Target, a metal-binding protein from Alkalibaculum bacchi (possibly a single domain of it): MDKKRTLNLYGFGCTPAMERVISAVDTMSHDEILIVNCDTSCVSGKIRRMCMEKNYRLEIYRIDKNTMRYIISFHNE

Starting binder, a 123-residue nanobody: QVKLEESGGGSVQAGGSLRLSCAASGHISSGQVMGWFRQVPGKEREGVARIIIGRNIRWYADSVRDRFTISQDNAKNTVYLQMNSLKLEDTAIYYCTLDSDYYSLDRDDADVWGQGTQVTVSS

Here is the predicted structure of the unmutated complex.
């Protein structure tokens, strides 16, 4: 069973946005999917690096002109 | 001198599905990026989907969101593109690509290109 949690980060600087992503990820249960909608472009590289280092699942899309969506979950099939 | 060999292209009716394969014939390392671009003749090529080899990290163009899925079989040095709910505008030459590091995941170009495989969607 997948629980979805959405984190909307609009108008934040890089550091505050990434702090909120890390905090959300730190509280994720194994069966959760974290959806991050963020309009801060520098967050993309930081989220990719985190998911590389932690071996998390990540999907990335643009959802509108200024907003990227990052779908993060634990590494399971 | 990695070579990329695409297969699985062809003709399909709108609403149908195809699965493209791309086999690498050389050394591929975890952290490199493989994926797919496409080009309609007379238009600029565009990225379709990319994946970081050895990780479950993927990028998709908005135009294929929820319809296309990229996956990998690292034992075979192969990536796949599952294309569902195909539309007329998906008609293009599809190129497999390879880049040397994961910062290239959303890059609008690529270092290594396959020869391309034609996908044709008809009404």
């Amino acid at each position: 069973m997948d629980k979805k949690r959405t984190l909307n980060l609009y108008g934040f600087g890089c550091t505050p946005a990434m702090e909120r992503v890390i905090s959300a990820v730190d509280t994720m249960s194994h069966d959760e999917i974290l959806i991050v909608n963020c309009d801060t472009s520098c967050v993309s590289g930081k989220i990719r690096r985190m998911c590389m280092e932690k071996n998390y699942r990540l999907e990335i899309y643009r959802i509108d002109k200024n907003t990227m969506r990052y779908i993060i979950s634990f590494h399971n099939e | 001198q990695v070579k990329l060999e695409e297969s699985g292209g062809g003709s399909v009716q709108a609403g149908g599905s195809l699965r493209l394969s791309c086999a690498a014939s050389g050394h591929i390392s975890s952290g490199q990026v493989m994926g797919w671009f496409r080009q309609v003749p007379g238009k600029e090529r565009e990225g379709v989907a990319r994946i970081i080899i050895g990780r479950n990290i993927r990028w998709y163009a908005d135009s294929v969101r929820d319809r296309f899925t990229i996956s990998q079989d690292n034992a075979k040095n192969t990536v796949y593109l599952q294309m569902n709910s195909l539309k007329l505008e998906d008609t293009a030459i599809y190129y497999c690509t390879l880049d040397s590091d994961y910062y290239s995941l959303d890059r609008d170009d690529a270092d290594v290109w396959g020869q391309g495989t034609q996908v044709t969607v008809s009404s």

The site spanned a target helix bearing Arg48, Arg49, Cys51 and Met52, and a strand running from Arg57 to Ile63. Numbering is sequential along each chain and follows no antibody scheme. Binder Asn56, Arg58 and Tyr60, in CDR2 and the adjoining framework, made backbone hydrogen bonds to Leu58 and Ile60 of the strand, while side chains from CDR2 and CDR3 lay against the helix. All structures and binding effects here, however plausible, were computed and not measured.

Our calculations indicated that the first mutant, Y102P/Y103D in CDR3, favored complex formation. Proline preserved the contact of binder Tyr102 with target Met52. Binder Tyr103 had only grazed target Arg48 and Arg49, whereas aspartate formed salt bridges with both. Arg48 also gained packing from binder Ile52 and lost its bridge to binder Asp106. Charge complementarity was a likely explanation, although the substitutions were not separated. This mutant became the working design.

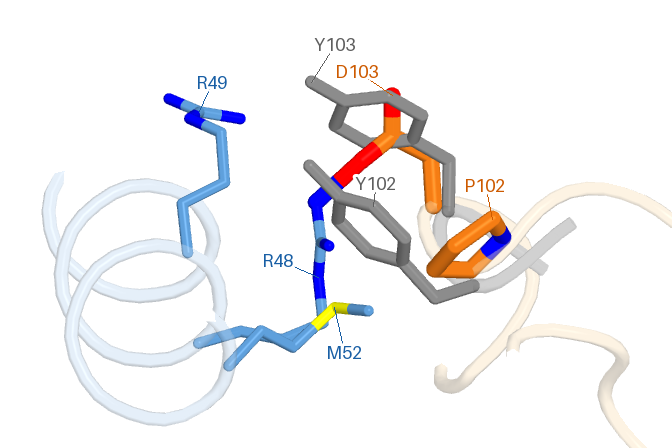
Y102P/Y103D near target Arg48, Arg49 and Met52, with old side chains in gray, new ones in orange and target residues in blue. The close-ups each come from a single predicted structure, whose polar contacts are dashed; the description keeps to bonds found in a majority of the models.

For the I52R/L105Y mutant, predicted affinity declined sharply. Binder Ile52 in CDR2 had rested on target Arg48 and Met52, and Leu105 in CDR3 on Arg48. The mutant could not be placed reliably, so its contacts were unknown. A positive charge beside Arg48 or the added bulk might have interfered. The working design stood.

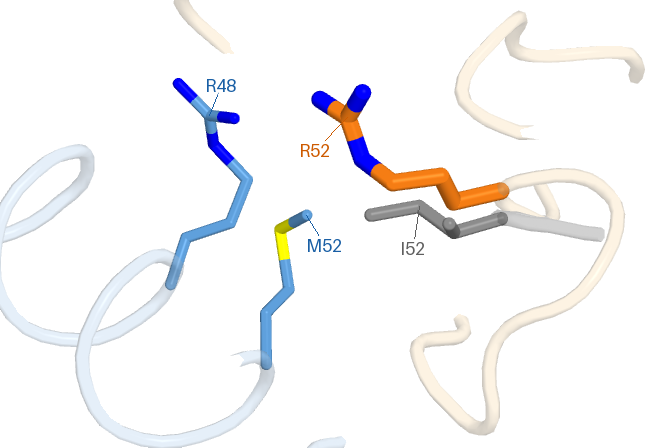
I52R with target Arg48 and Met52.

With I52F/L105N, the complex was expected to form much less readily. Again no dependable binding geometry emerged to replace the contacts with target Arg48 and Met52. No charge had been added this time, suggesting that shape or aliphatic character mattered at one or both positions. Neither substitution was kept.

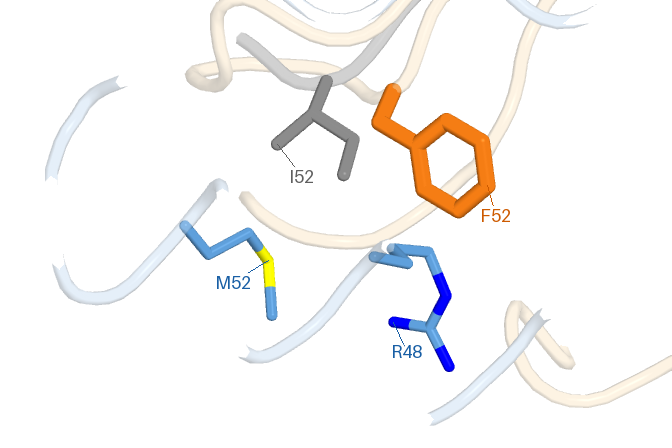
I52F with target Arg48 and Met52.

The calculations indicated that I52D/N56W disfavored complex formation. Binder Trp56 retained the asparagine's packing on target Arg57 and backbone bond to Leu58, and added packing and a hydrogen bond with His75. Binder Asp52, however, made no lasting contact, and Pro102 came away from target Met52. Lost nonpolar cover on the helix probably outweighed the additions, and the pair was discarded.

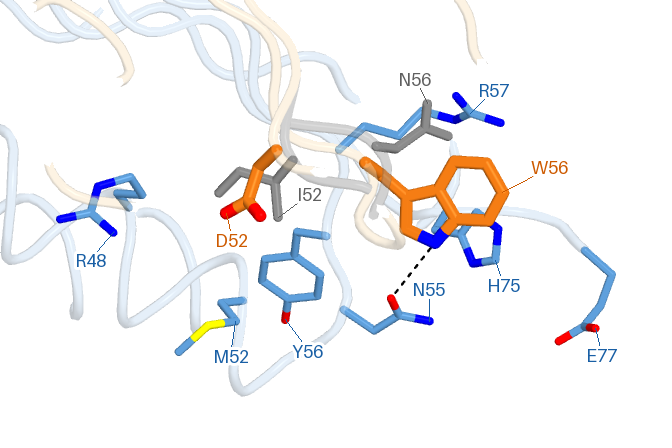
I52D/N56W with target Arg48, Met52, Arg57 and His75.

For I57L/R58S in CDR2, modelled affinity fell steeply. Binder Ile57 had nestled against target Cys51, Met52 and Leu58, and binder Arg58 had paired its backbone with target Leu58 and Ile60. The mutant's placement was too uncertain to explain the loss. Both substitutions lower strand propensity, which might have weakened the pairing. They were dropped.

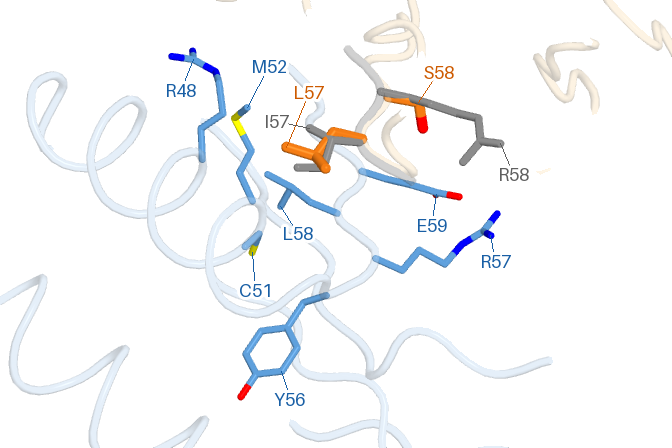
I57L/R58S with target Cys51, Met52, Arg57, Leu58 and Glu59.

With R58D, the complex was predicted to form about as readily as before. Binder Arg58 had sat near the like-charged target Arg57. Aspartate made a salt bridge with that residue but came close to target Glu59, apparently exchanging one repulsion for another. The backbone bonds persisted, and the working design retained arginine.

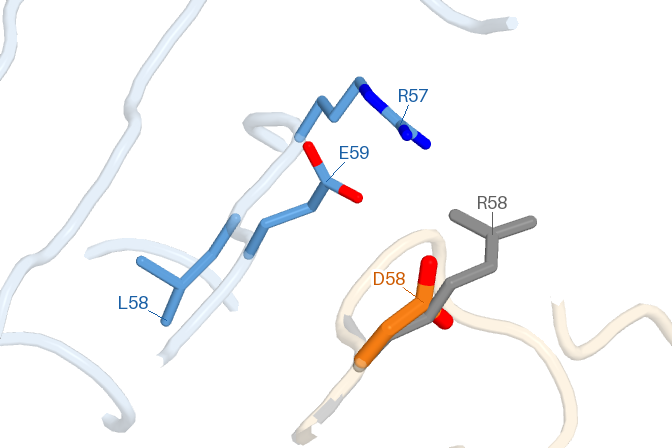
R58D with target Arg57, Leu58 and Glu59.

Our calculations found R55K, in CDR2, roughly neutral toward complex formation. In the working design, binder Arg55 only brushed target Met52 and Asn55. Lysine donated a hydrogen bond to the Met52 backbone, but such a bond may do little more than replace one to water. Lysine was not adopted.

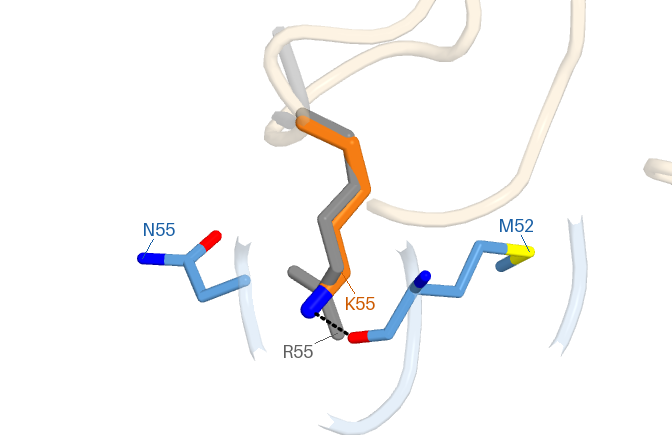
R55K with target Met52 and Asn55.

For the N56D mutant, predicted affinity improved. Binder Asp56 packed on target Arg57 and bonded to the Leu58 backbone just as asparagine had, and it added a salt bridge to Arg57. Because the two side chains are nearly identical in shape, the gain probably came from the charge. N56D joined the working design.

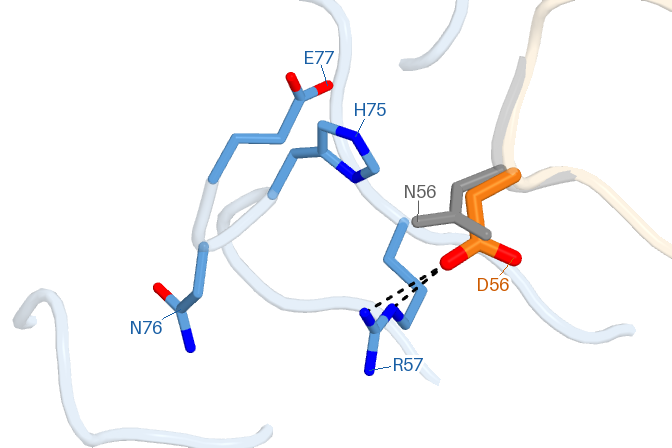
N56D with target Arg57, His75, Asn76 and Glu77.

With D56Y/P102Y, the complex was expected to form less readily. Binder Tyr56 lay against target Asn55, Arg57 and His75 but gave up the salt bridge. The restored binder Tyr102 touched target Met52, as proline had, and binder Arg55 now packed there too. Target Arg48 lost binder Ile52 and Asp103 and returned to binder Asp106, which left target Ser44. This resemblance to the starting arrangement hinted that proline helped position CDR3, though position 56 had also changed. The working design was unaltered.

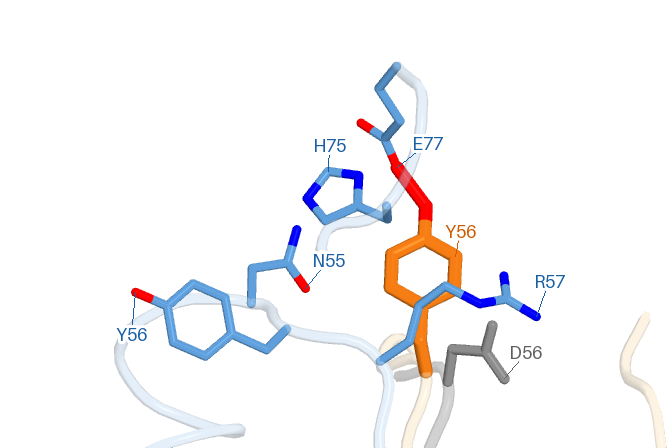
D56Y with target Asn55, Tyr56, Arg57 and His75.

The calculations indicated that D56W was about neutral toward complex formation. Binder Trp56 lost the salt bridge to target Arg57 but kept the packing and backbone pairing, and it both packed against and hydrogen-bonded to target His75. These contacts seemed to compensate for the charge, which also pointed to Asp52 as the likelier liability in I52D/N56W. Asp56 stayed.

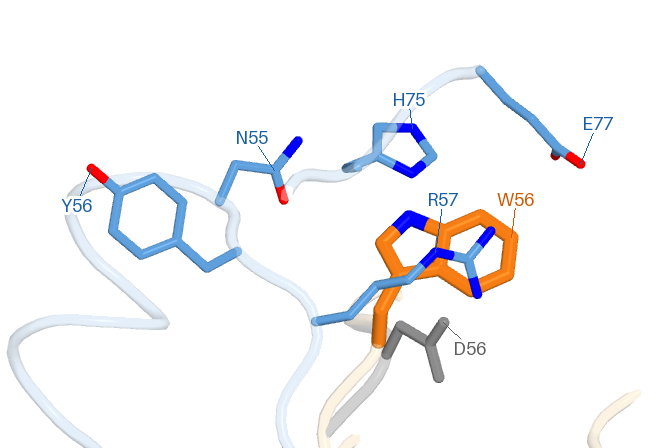
D56W with target Asn55, Tyr56, Arg57 and His75.

For the L105V mutant, computed affinity declined. Binder Val105 still touched target Arg48, so the contacts alone did not account for the result. The shorter, β-branched side chain may have covered the arginine's aliphatic stem less well. Leucine was retained.

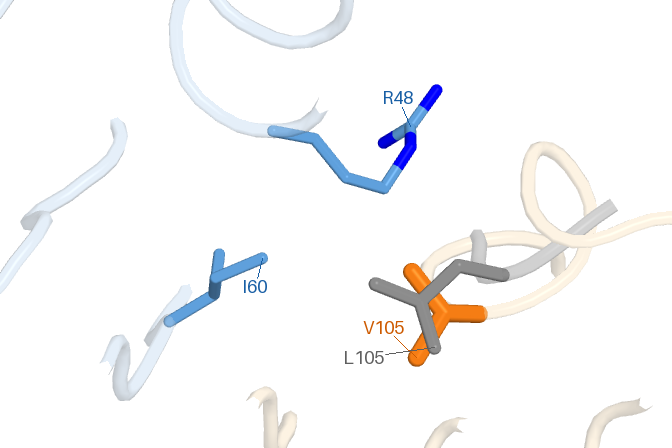
L105V with target Arg48 and Ile60.

With D103F, the complex was predicted to form far less readily. Binder Phe103 packed on target Gly45 and Arg49 and made a backbone hydrogen bond to Arg48, but the salt bridges to those arginines were gone. Binder Ile52 lost Arg48, and binder Asp106 switched to it from target Ser44. Aromatic packing appeared a poor replacement for a carboxylate on this basic patch, and Asp103 remained.

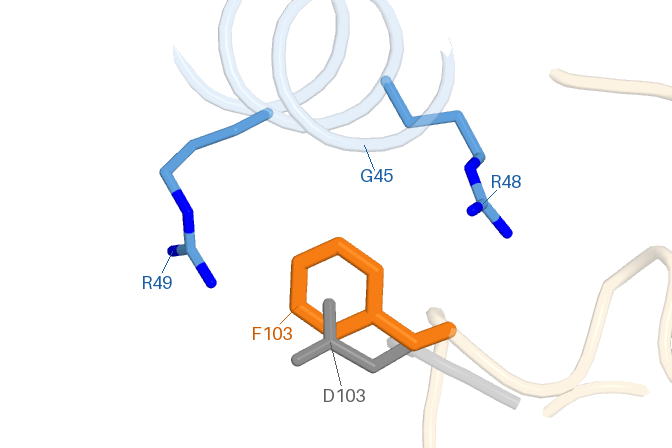
D103F with target Gly45, Arg48 and Arg49.

Our calculations showed L105A disfavoring complex formation. Binder Leu105 had leaned on target Arg48, whereas alanine kept no consistent contact with the target. Together with the valine result, this suggested that the position needed leucine's reach. The substitution was set aside.

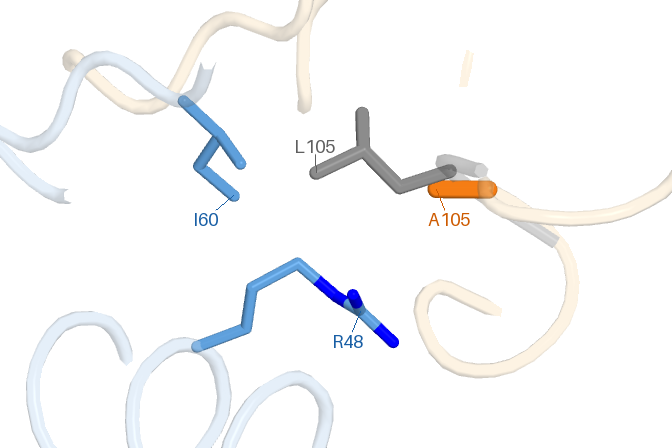
L105A with target Arg48 and Ile60.

For the R55Y mutant, modelled affinity rose. Where binder Arg55 had only skimmed target Met52 and Asn55, tyrosine packed against Met52. Aromatic rings suit methionine's polarizable side chain, and the substitution also removed a positive charge, retained by lysine, from near a basic surface. Either effect could have helped. R55Y was carried into the working design.

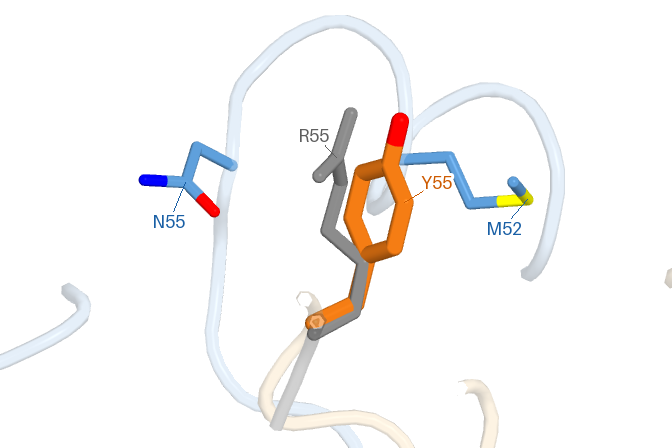
R55Y with target Met52 and Asn55.

With I57M/R58V, the complex was expected to form less readily. Binder Met57 kept the isoleucine's contacts with target Cys51, Met52 and Leu58 and also reached Arg48. Binder Val58 maintained the backbone pairing, packed on target Glu59 and removed the like-charge approach to target Arg57. Nothing in these contacts explained the decline, though methionine's flexibility might have carried a cost. Neither was kept.

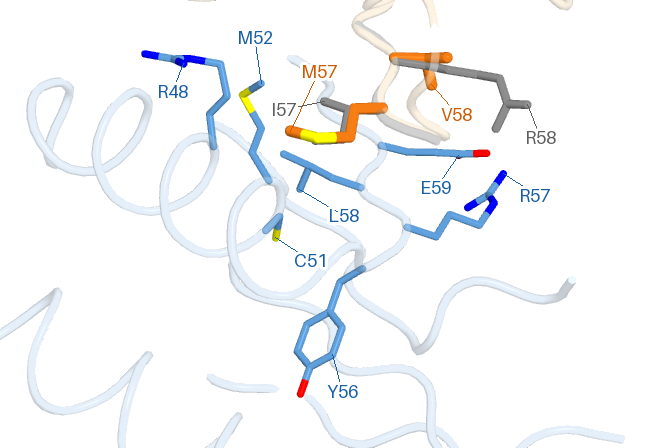
I57M/R58V with target Arg48, Cys51, Met52, Arg57, Leu58 and Glu59.

The calculations indicated that D106G, in CDR3, was essentially neutral toward complex formation. The hydrogen bond from binder Asp106 to target Ser44 disappeared, and glycine found no regular partner, while binder Asp56 gained a hydrogen bond to target His75. The Ser44 bond therefore seemed dispensable or easily offset. The working design kept Asp106.

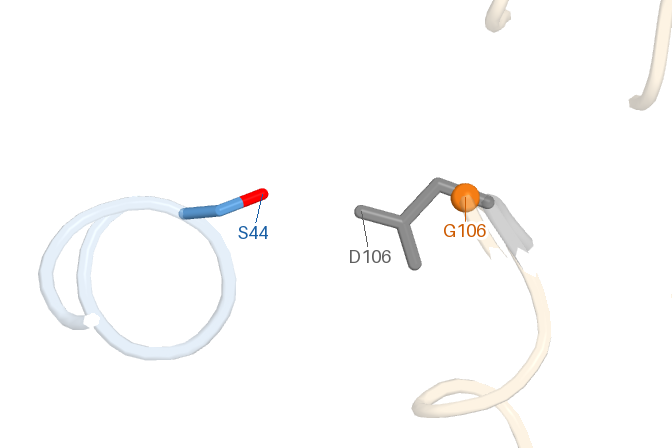
D106G with target Ser44.

For I52Q/I57V, predicted affinity decreased. Binder Gln52 held target Met52 but lost Arg48, and the smaller binder Val57 touched only target Leu58, losing Cys51 and Met52. Binder Pro102 traded Met52 for a backbone hydrogen bond to Arg48, binder Asp62 left target Arg62, and binder Asp56 bonded to target His75. The new polar contacts apparently did not make up for thinner packing on the helix. Both isoleucines stayed.

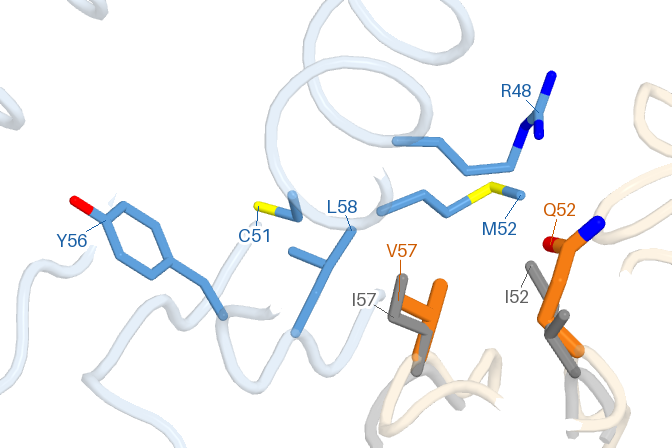
I52Q/I57V with target Arg48, Cys51, Met52 and Leu58.

With I57L/D103E, the complex was computed to form less readily. Binder Leu57 preserved the contacts with target Cys51, Met52 and Leu58 and added Arg48, and binder Asp56 again bonded to target His75. Binder Glu103, however, only grazed Arg48, with which aspartate had formed a salt bridge. The longer side chain may have misplaced the charge, although leucine could also have contributed. The pair was not adopted.

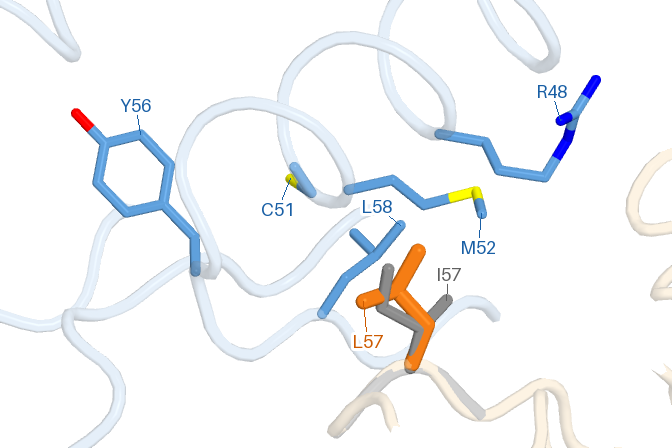
I57L with target Arg48, Cys51, Met52 and Leu58.

The best design overall carried R55Y/N56D/Y102P/Y103D. It was predicted to bind far better than the starting nanobody, and its interface was modelled with confidence.

Its sequence was: QVKLEESGGGSVQAGGSLRLSCAASGHISSGQVMGWFRQVPGKEREGVARIIIGYDIRWYADSVRDRFTISQDNAKNTVYLQMNSLKLEDTAIYYCTLDSDPDSLDRDDADVWGQGTQVTVSS

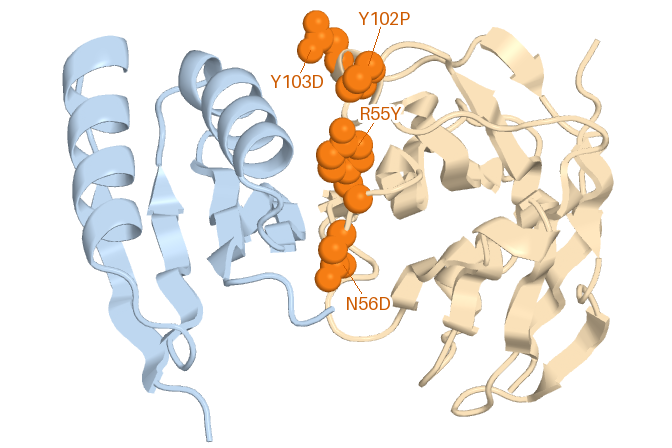
The whole final complex, with the target in pale blue, the binder in pale orange and side chains that differ from the start as orange spheres.

Taken together, the predictions favored a binder that paired with the target's strand and covered the neighboring helix. Binder positions 56, 58 and 60 supplied the backbone bonds to target Leu58 and Ile60. Binder Trp59 packed on target Ile60, and binder Tyr60 and Arg65 on target Tyr61, though these side chains were never varied. On the helix, the preferred arrangement was nonpolar or aromatic, with binder Ile52, Tyr55, Ile57 and Pro102 around target Met52, and binder Ile52 and Leu105 against target Arg48. The support for proline and the isoleucines came only from double mutants.

The calculations also favored short acidic side chains facing the target's arginines: binder Asp103 at Arg48, and binder Asp56 at Arg57, where tryptophan reaching target His75 served about equally well. Binder position 58, between opposite charges, accepted arginine or aspartate, and position 106 tolerated glycine. The predictions argued against shortening binder Leu105, replacing Asp103 with phenylalanine, or disturbing Ile52 and Ile57, since every mutant that altered either isoleucine fared worse, even when it added contacts.